The target, a TonB C-terminal domain-containing protein from Sphingomonas: MMIAALLLVGQALPMTPPSDWEPLPHLRLPPSATVPPQFAEFVRNEVREARCTLPKENVALELAVLVGANGRVRRIVPRAIGCPTVEQFAAGIVLRAARDAVRPPAVDTWYQTSVALPRP

The starting binder, a nanobody: QWQLVESGGGLVQAGGSLRLSCTASGFTVSQYPTGWYRQTAGNEREWVAFISLLGGTYYADSVKGRFTISRDNAKNTVYLQMNSLKPEDTAVYYCAALDFEEDGKWHWGQGTPVTVSS

The two are predicted to dock like this:
């Protein structure tokens, strides 16, 4: 059992996230990493222009983030919520907040994080 | 100042192909979400495709399997390869990049018209 776990050390993870994100470690981002002040207005405009419909129960957009052993973000996959424009904005926010701020993992590792969505 | 310039539009027969180009200046395309929208007269701009900062590609259902977005970082250019074109693809195609850091807005090119004849 321990030998099988050792054989997994140093192997690259798939470039797509696991189907279940709940067990992923949370990506700790610096407190100074802020959502741009225009994000809420952007989201409201996308809804107003009928380019997307936000889920009424969601207060956050989830993202899966692949961080390489060198500390670089290799992939960001936002949860598909039916708002591709908002999803891409959120991915940009997370990428900027994570650059140079993430402690390098021992191996390429998938994390979870989220970006708060404005209320409708 | 961000600028986006589209080219490659034109008239093509149904079933044909076109490749659109979008060359950026004032920013590096690999550092911002960049993509394509299209617009017909009297309608809102419709999302077509995005390429993420890290190279992930995303497509509207209406174009999936027919259109391919790509990026050449050395030329600071994003492409839309459009295959198996249909008359319904007739629109003005706009390149757009999202300045999520400064103004939180899409920055648009001038548009390049595409007409698909039957």
């Amino acid at each position: 059992m321990m030998i099988a776990a050792l054989l997994l050390v140093g192997q690259a993870l798939p470039m797509t996230p696991p189907s279940d994100w709940e067990p992923l470690p949370h990506l700790r981002l610096p407190p100074s990493a802020t959502v741009p002040p225009q994000f809420a207005e952007f989201v409201r405009n996308e809804v107003r222009e009928a380019r997307c419909t936000l889920p009424k129960e969601n207060v956050a957009l989830e993202l899966a983030v692949l961080v390489g052993a060198n500390g670089r973000v290799r992939r960001i996959v936002p949860r598909a919520i039916g708002c591709p424009t908002v999803e891409q904005f959120a991915a940009g926010i997370v990428l900027r907040a994570a650059r140079d701020a993430v402690r390098p993992p021992a191996v390429d590792t998938w994390y979870q994080t989220s970006v708060a969505l404005p209320r409708p | 100042q961000w600028q986006l310039v589209e080219s490659g539009g034109g008239l093509v027969q149904a079933g044909g192909s076109l490749r659109l180009s979008c060359t950026a200046s004032g920013f590096t395309v690999s550092q911002y979400p960049t993509g394509w929208y299209r617009q017909t007269a009297g309608n809102e701009r419709e999302w077509v495709a995005f390429i993420s900062l890290l190279g992930g590609t995303y497509y509207a259902d209406s174009v999936k399997g027919r259109f391919t977005i790509s990026r050449d970082n050395a030329k600071n250019t994003v492409y839309l390869q459009m295959n198996s074109l249909k008359p319904e693809d007739t629109a003005v195609y706009y390149c757009a990049a999202l300045d999520f850091e400064e103004d939180g807005k899409w920055h648009w090119g001038q548009g390049t018209p595409v007409t698909v004849s039957s």

The site was largely helical. It combined hydrophobic target residues, including Phe42, Phe89 and Leu95, with the polar Gln88 and a strand running from Arg74 to Ile76. The nanobody's CDR2 loop lay against that strand, Gln88 and Leu95, while CDR3 covered the two phenylalanines. Residues are numbered sequentially along each chain, not by an antibody scheme.

All structures and binding changes described here were predicted by computation, not measured. Each variant was built on the current lead, initially the starting nanobody, and compared with it. Every swap was in the binder.

## Variant 1: positions 53 and 102

Together, p.Leu53Arg and p.Glu102Ser were predicted to diminish binding. Leu53 had rested on target Leu95, and Glu102 had made a backbone hydrogen bond to target Gln38. The variant could not be placed reliably, perhaps because a charged arginine suited that hydrophobic spot poorly.

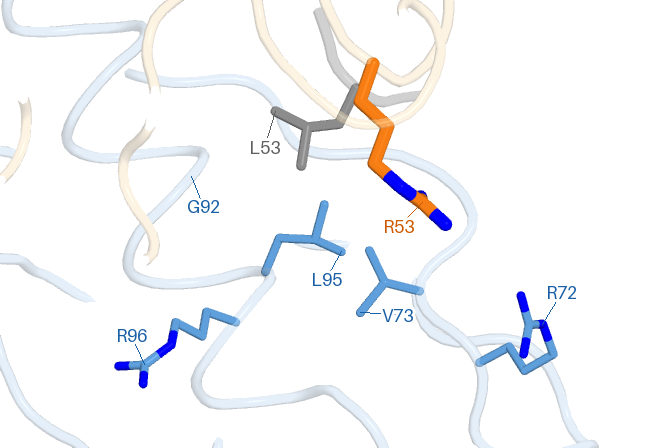
The p.Leu53Arg swap, with the old side chain in gray, the new in orange, and target residues including Val73, Leu95 and Arg96 in blue. Throughout, dashed lines are the polar contacts of just the one model drawn; the discussion ignores those that don't recur across predictions.

## Variant 2: positions 50 and 104

The pair p.Phe50Gln and p.Gly104Ile diminished predicted binding. Phe50 had covered target Pro84, Thr85 and Gln88, while Gly104 had grazed target Gln38, Phe42 and Phe89. No dependable complex emerged; lost aromatic packing or added bulk could have been responsible.

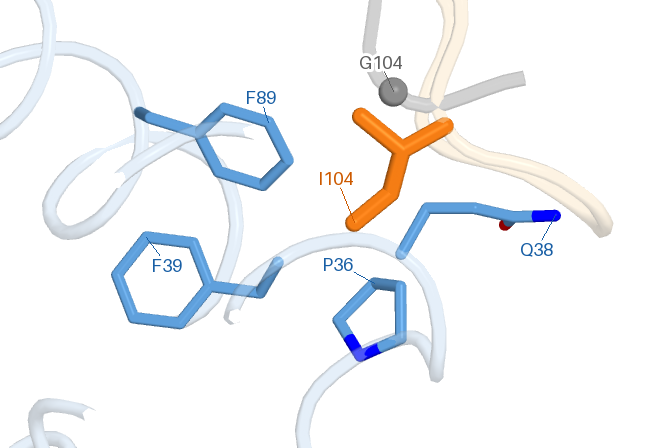
The p.Gly104Ile swap beside target Pro36, Gln38, Phe39 and Phe89.

## Variant 3: positions 53 and 54

With p.Leu53Ile and p.Leu54Thr, modelled binding diminished. Leu53 had met target Leu95, and Leu54 had lain along the target strand. The new arrangement was uncertain, but both replacements branch close to the backbone and may have reached these surfaces less easily.

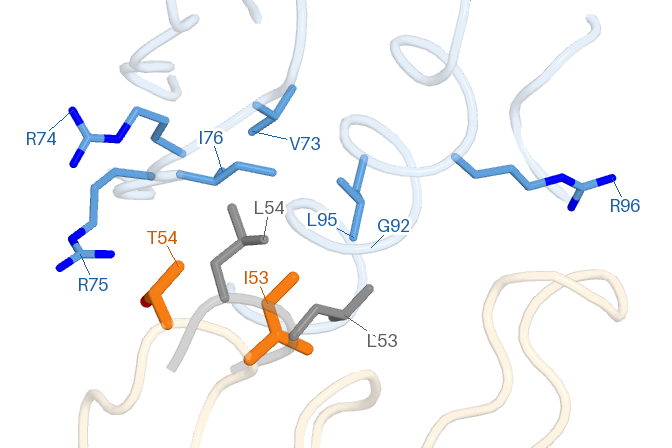
The p.Leu53Ile and p.Leu54Thr swaps near target Val73 to Ile76 and Leu95.

## Variant 4: positions 52 and 54

Combining p.Ser52Lys with p.Leu54Phe was predicted to boost binding greatly. Lys52 packed against target Gln88, which serine had only brushed. Phe54 kept the strand packing and added target Val73 and Leu95, though a backbone hydrogen bond to target Arg75 disappeared. The larger ring plausibly bridged strand and helix.

Binder Leu53 also gained a backbone hydrogen bond to target Gln88 and packing against Ala91. Binder Tyr58 shifted from target Gln88 to Pro84, and binder Phe100 left target Arg96. Both swaps were carried forward in the current lead.

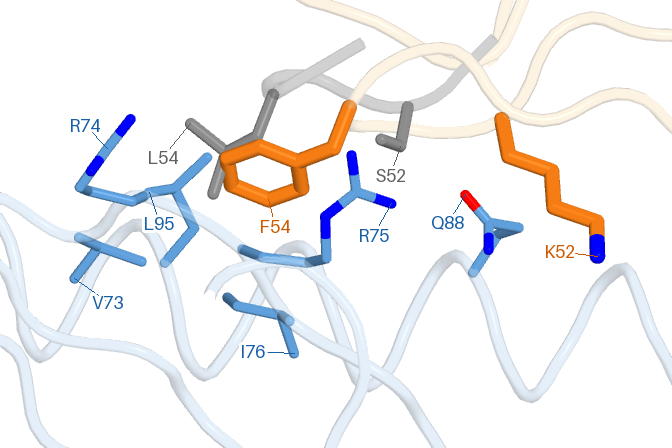
The p.Ser52Lys and p.Leu54Phe swaps with target Val73 to Ile76, Gln88 and Leu95.

## Variant 5: positions 98 and 101

The swaps p.Leu98Ile and p.Glu101Asp diminished computed binding. Ile98 retained target Phe42 and Phe89 but traded Gln88 for Thr85. Asp101 lost glutamate's salt bridge to target Arg99 and its backbone hydrogen bond to Arg96, suggesting that an acid shorter by one carbon lacked the reach.

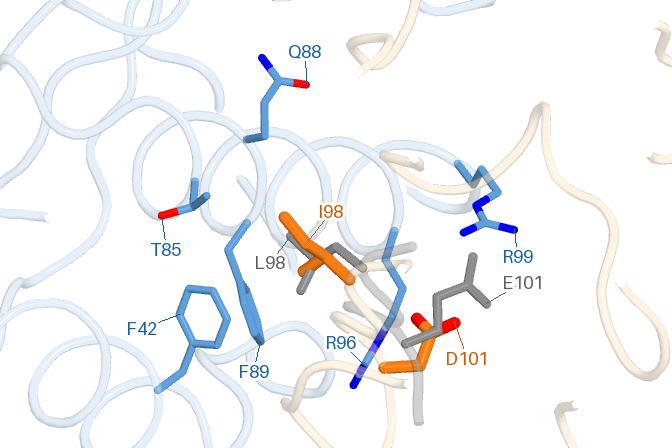
The p.Leu98Ile and p.Glu101Asp swaps with target Phe42, Phe89, Arg96 and Arg99.

## Variant 6: positions 52 and 103

Introducing p.Lys52His and p.Asp103Lys was predicted to diminish binding sharply. His52 still lay against target Gln88 and added a hydrogen bond to it, while residue 103 skimmed target Gln38 as before. These contacts did not explain the loss.

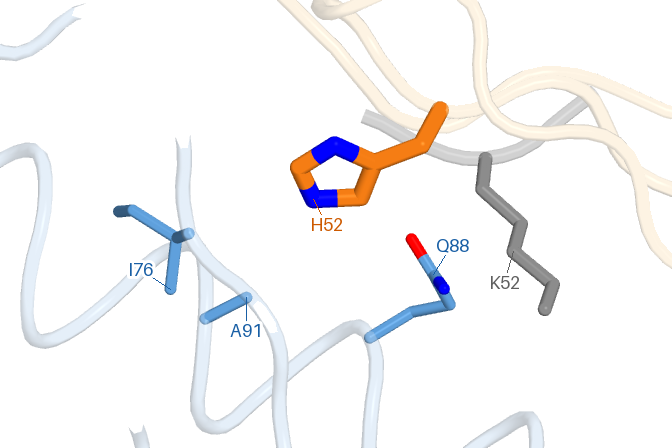
The p.Lys52His swap beside target Ile76, Gln88 and Ala91.

## Variant 7: positions 54 and 102

After p.Phe54Tyr and p.Glu102His, predicted binding was essentially unchanged. Tyr54 held target Val73 to Ile76 but lost Leu95. His102 preserved the backbone hydrogen bond to target Gln38, a kind of contact that need not depend on the side chain. Neither swap was kept.

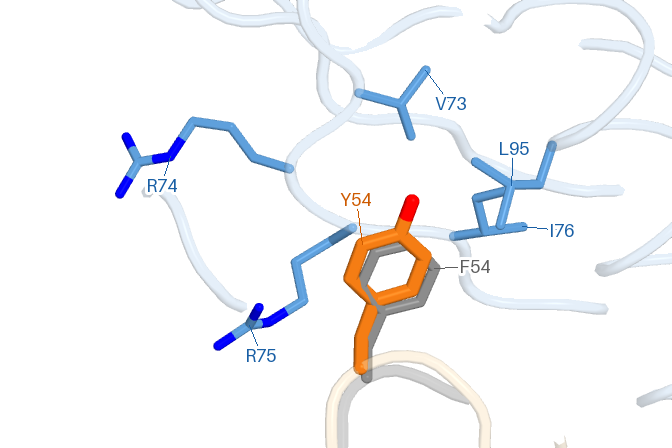
The p.Phe54Tyr swap with target Val73 to Ile76 and Leu95.

## Variant 8: positions 98 and 103

Pairing p.Leu98Met with p.Asp103Gln boosted modelled binding. Met98 kept leucine's contacts with target Phe42, Gln88 and Phe89 and added Thr85, while residue 103 remained at the fringe of target Gln38. Flexible, unbranched methionine may have fitted the helical surface better, although its effect was not isolated. This variant became the current lead.

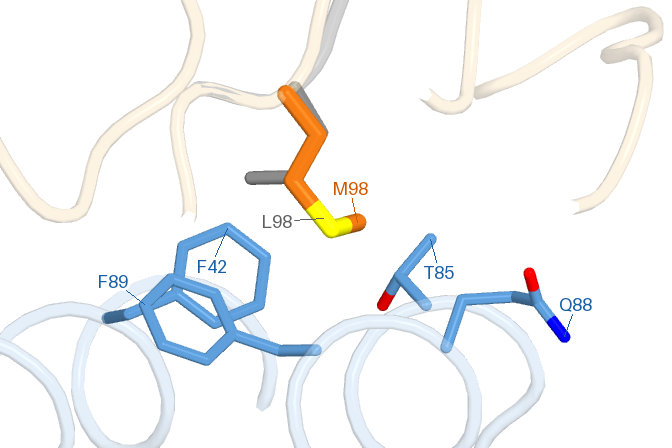
The p.Leu98Met swap among target Phe42, Thr85, Gln88 and Phe89.

## Variant 9: position 53

On its own, p.Leu53Ser was predicted to diminish binding greatly. Leu53 had packed against target Ala91 and Leu95 and made a backbone hydrogen bond to Gln88; with serine, the binder found no convincing placement. Because serine can offer the same backbone bond, the missing hydrophobic side chain was the likely cause.

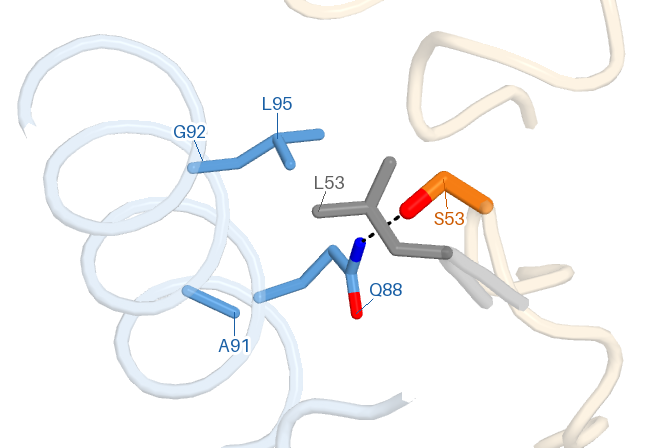
The p.Leu53Ser swap beside target Gln88, Ala91, Gly92 and Leu95.

## Variant 10: positions 53 and 104

With p.Leu53Thr and p.Gly104Asn, computed binding diminished steeply. The complex was too uncertain to assign new contacts. Threonine probably could not replace leucine against target Ala91 and Leu95, and asparagine may have crowded glycine's narrow space near target Phe89.

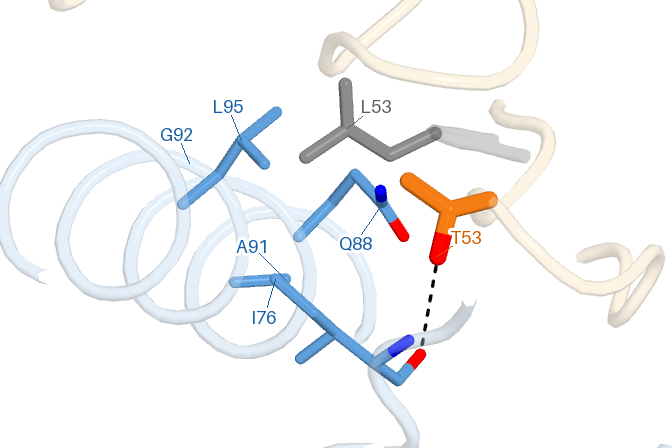
The p.Leu53Thr swap near target Ile76, Gln88, Ala91 and Leu95.

## Variant 11: positions 98 and 101

The combination of p.Met98Val and p.Glu101Gln strongly diminished predicted binding. Val98 retained target Phe89 but no longer packed against Phe42, Thr85 or Gln88. Neutral Gln101 stayed against target Arg96 but lost the salt bridge to Arg99. Both reach and charge may have mattered.

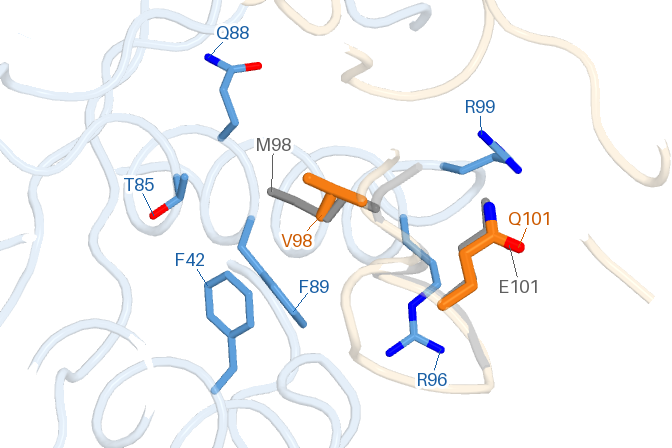
The p.Met98Val and p.Glu101Gln swaps with target Phe42, Phe89, Arg96 and Arg99.

## Variant 12: position 57

The single swap p.Thr57Leu was predicted to boost binding. Neither residue touched the target consistently, so the effect was presumably indirect. In the binder's framework, Arg45 gained a salt bridge to target Glu49, and Glu44 no longer sat near that like charge. Binder Trp47 left target Arg51 to pack against Thr85 and hydrogen-bond to Glu46, while binder Tyr58 lost a hydrogen bond to target Glu87. Leu57 joined the current lead.

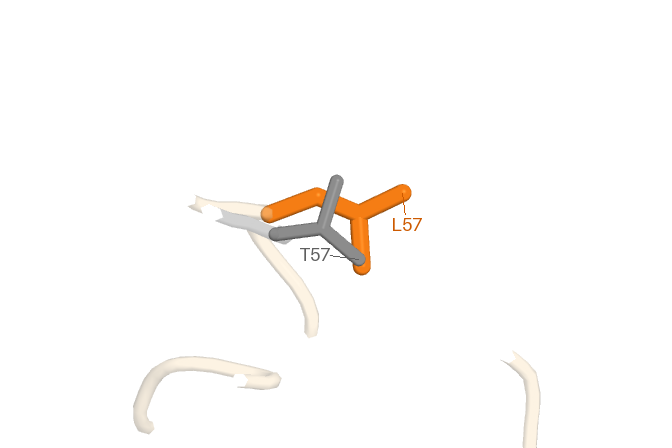
The p.Thr57Leu swap, with no target residue close enough to be drawn.

## Variant 13: positions 52 and 53

Together, p.Lys52Thr and p.Leu53Gln greatly diminished modelled binding. Thr52 still met target Gln88, but Gln53 lost the backbone hydrogen bond to it and merely brushed target Gly92 and Leu95. A polar amide seemed a poor substitute for leucine here. The framework's bonds to target Glu46 and Glu49 also disappeared.

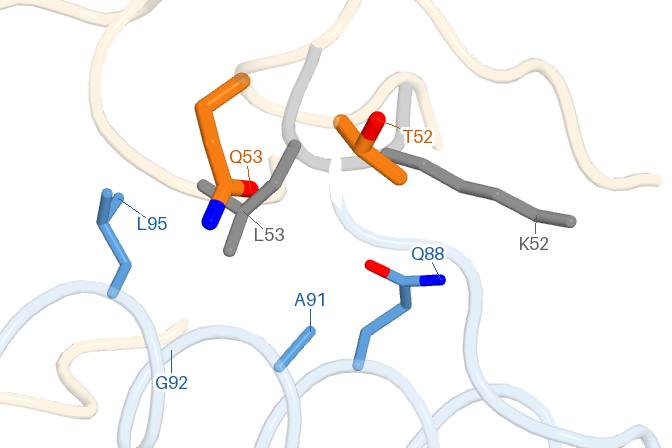
The p.Lys52Thr and p.Leu53Gln swaps beside target Gln88, Ala91, Gly92 and Leu95.

## Variant 14: positions 50 and 54

The swaps p.Phe50Arg and p.Phe54Glu were predicted to diminish binding severely. Charged groups replaced the rings that had covered target Pro84, Thr85 and Gln88 and spanned the target strand and Leu95. No reliable complex remained, plausibly because so much nonpolar packing was removed.

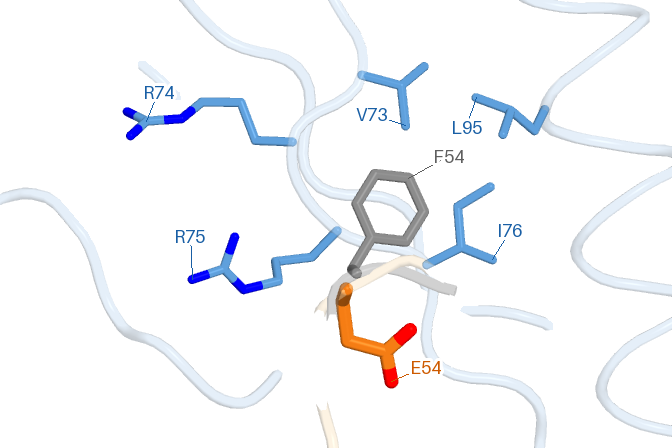
The p.Phe54Glu swap, laid onto the current lead's pose, with target Val73 to Ile76 and Leu95.

## Variant 15: positions 53 and 106

With p.Leu53Glu and p.Trp106Phe, predicted binding diminished greatly. The binder's placement was unresolved. Glutamate would have brought charge against hydrophobic target Ala91 and Leu95, and phenylalanine lacked the ring nitrogen needed for Trp106's hydrogen bond to target Glu46.

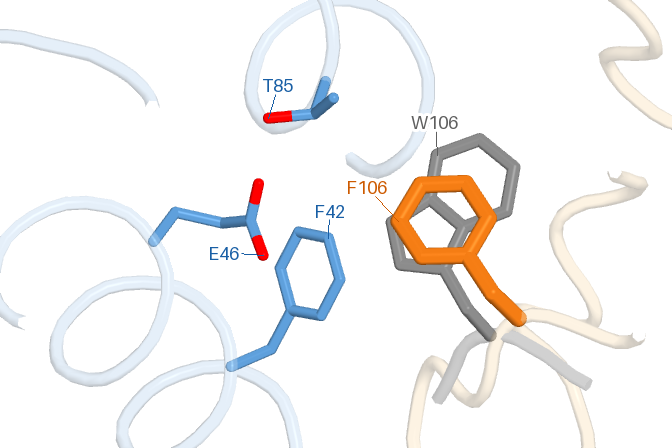
The p.Trp106Phe swap near target Phe42, Glu46 and Thr85.

## Variant 16: positions 53 and 100

Introducing p.Leu53Asn and p.Phe100Asn sharply diminished computed binding. Leu53 had covered target Ala91 and Leu95, and Phe100 target Phe89 and Gly92. The variant gave no trustworthy arrangement; small amides probably matched this nonpolar stretch of helix poorly.

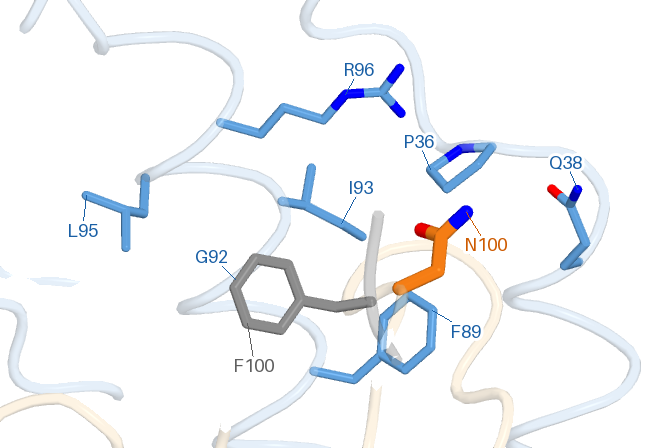
The p.Phe100Asn swap, laid onto the current lead's pose, near target Phe89, Gly92, Ile93 and Arg96.

## Variant 17: positions 54 and 106

The pair p.Phe54Trp and p.Trp106Asn was predicted to diminish binding. Trp54 kept phenylalanine's contacts and added a hydrogen bond to the backbone of target Arg74. Asn106, however, gave up the packing against target Phe42 and Thr85 and the bond to Glu46, making it the likelier cause. Binder Met98 also lost target Phe42, and the framework's bonds to target Glu46 and Glu49 broke.

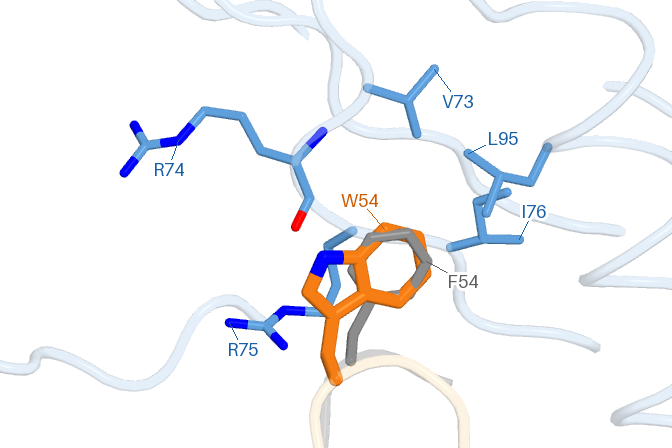
The p.Phe54Trp swap with target Val73 to Ile76 and Leu95.

## Variant 18: positions 54 and 106

After p.Phe54Met and p.Trp106Leu, modelled binding diminished. Met54 lost target Ile76, and Leu106 kept only target Phe42. Binder Met98 again lost that phenylalanine, and the same framework bonds disappeared. Hydrophobicity alone apparently did not make up for the two broad rings.

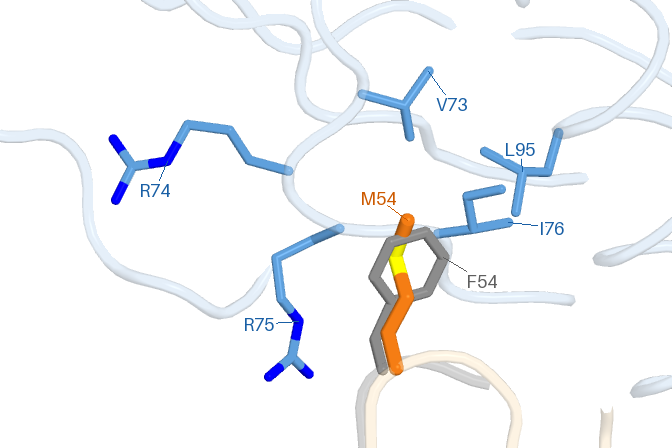
The p.Phe54Met swap beside target Val73 to Ile76 and Leu95.

## Variant 19: positions 54 and 99

Combining p.Phe54Leu with p.Asp99Ala was predicted to diminish binding. Leu54 lost target Arg74 and Leu95, consistent with a ring covering this surface better. Ala99 lost aspartate's glancing contact with target Phe89, and binder Glu101 lost its backbone hydrogen bond to target Arg96, so changes in CDR3 may have contributed.

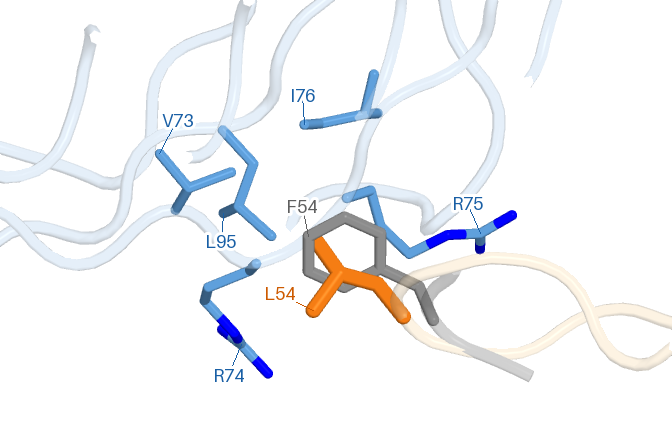
The p.Phe54Leu swap near target Val73 to Ile76 and Leu95.

## The resulting design

Variant 12 ranked best overall, with predicted binding far above that of the start. It carried p.Ser52Lys, p.Leu54Phe, p.Thr57Leu, p.Leu98Met and p.Asp103Gln.

Its sequence: QWQLVESGGGLVQAGGSLRLSCTASGFTVSQYPTGWYRQTAGNEREWVAFIKLFGGLYYADSVKGRFTISRDNAKNTVYLQMNSLKPEDTAVYYCAAMDFEEQGKWHWGQGTPVTVSS

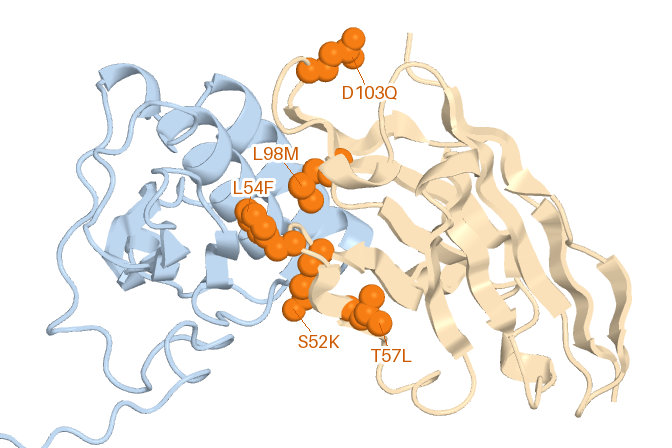
The whole final complex, with the target in pale blue, the binder in pale orange and the side chains that differ from the start as orange spheres.

The predictions favored a binder with broad hydrophobic coverage. In CDR2, that meant Leu53 against target Ala91 and Leu95, an aromatic residue at 54 along the target strand, and Phe50 and Lys52 against target Gln88. In CDR3, it meant flexible Met98 across target Phe42 and Phe89, Phe100 over target Gly92, and Trp106 combining packing with a hydrogen bond to target Glu46. Binder Glu101 and Arg45 supplied opposite charges for target Arg99 and Glu49, respectively, and binder Leu57 helped without steady contact.

The predictions disfavored polar or charged residues at binder position 53, loss of the rings at 50, 54, 100 or 106, branching near the backbone at 98, and a shorter or neutral residue at 101. Only positions 53 and 57 were changed alone, so the other preferences remained inferences from paired swaps and modelled contacts.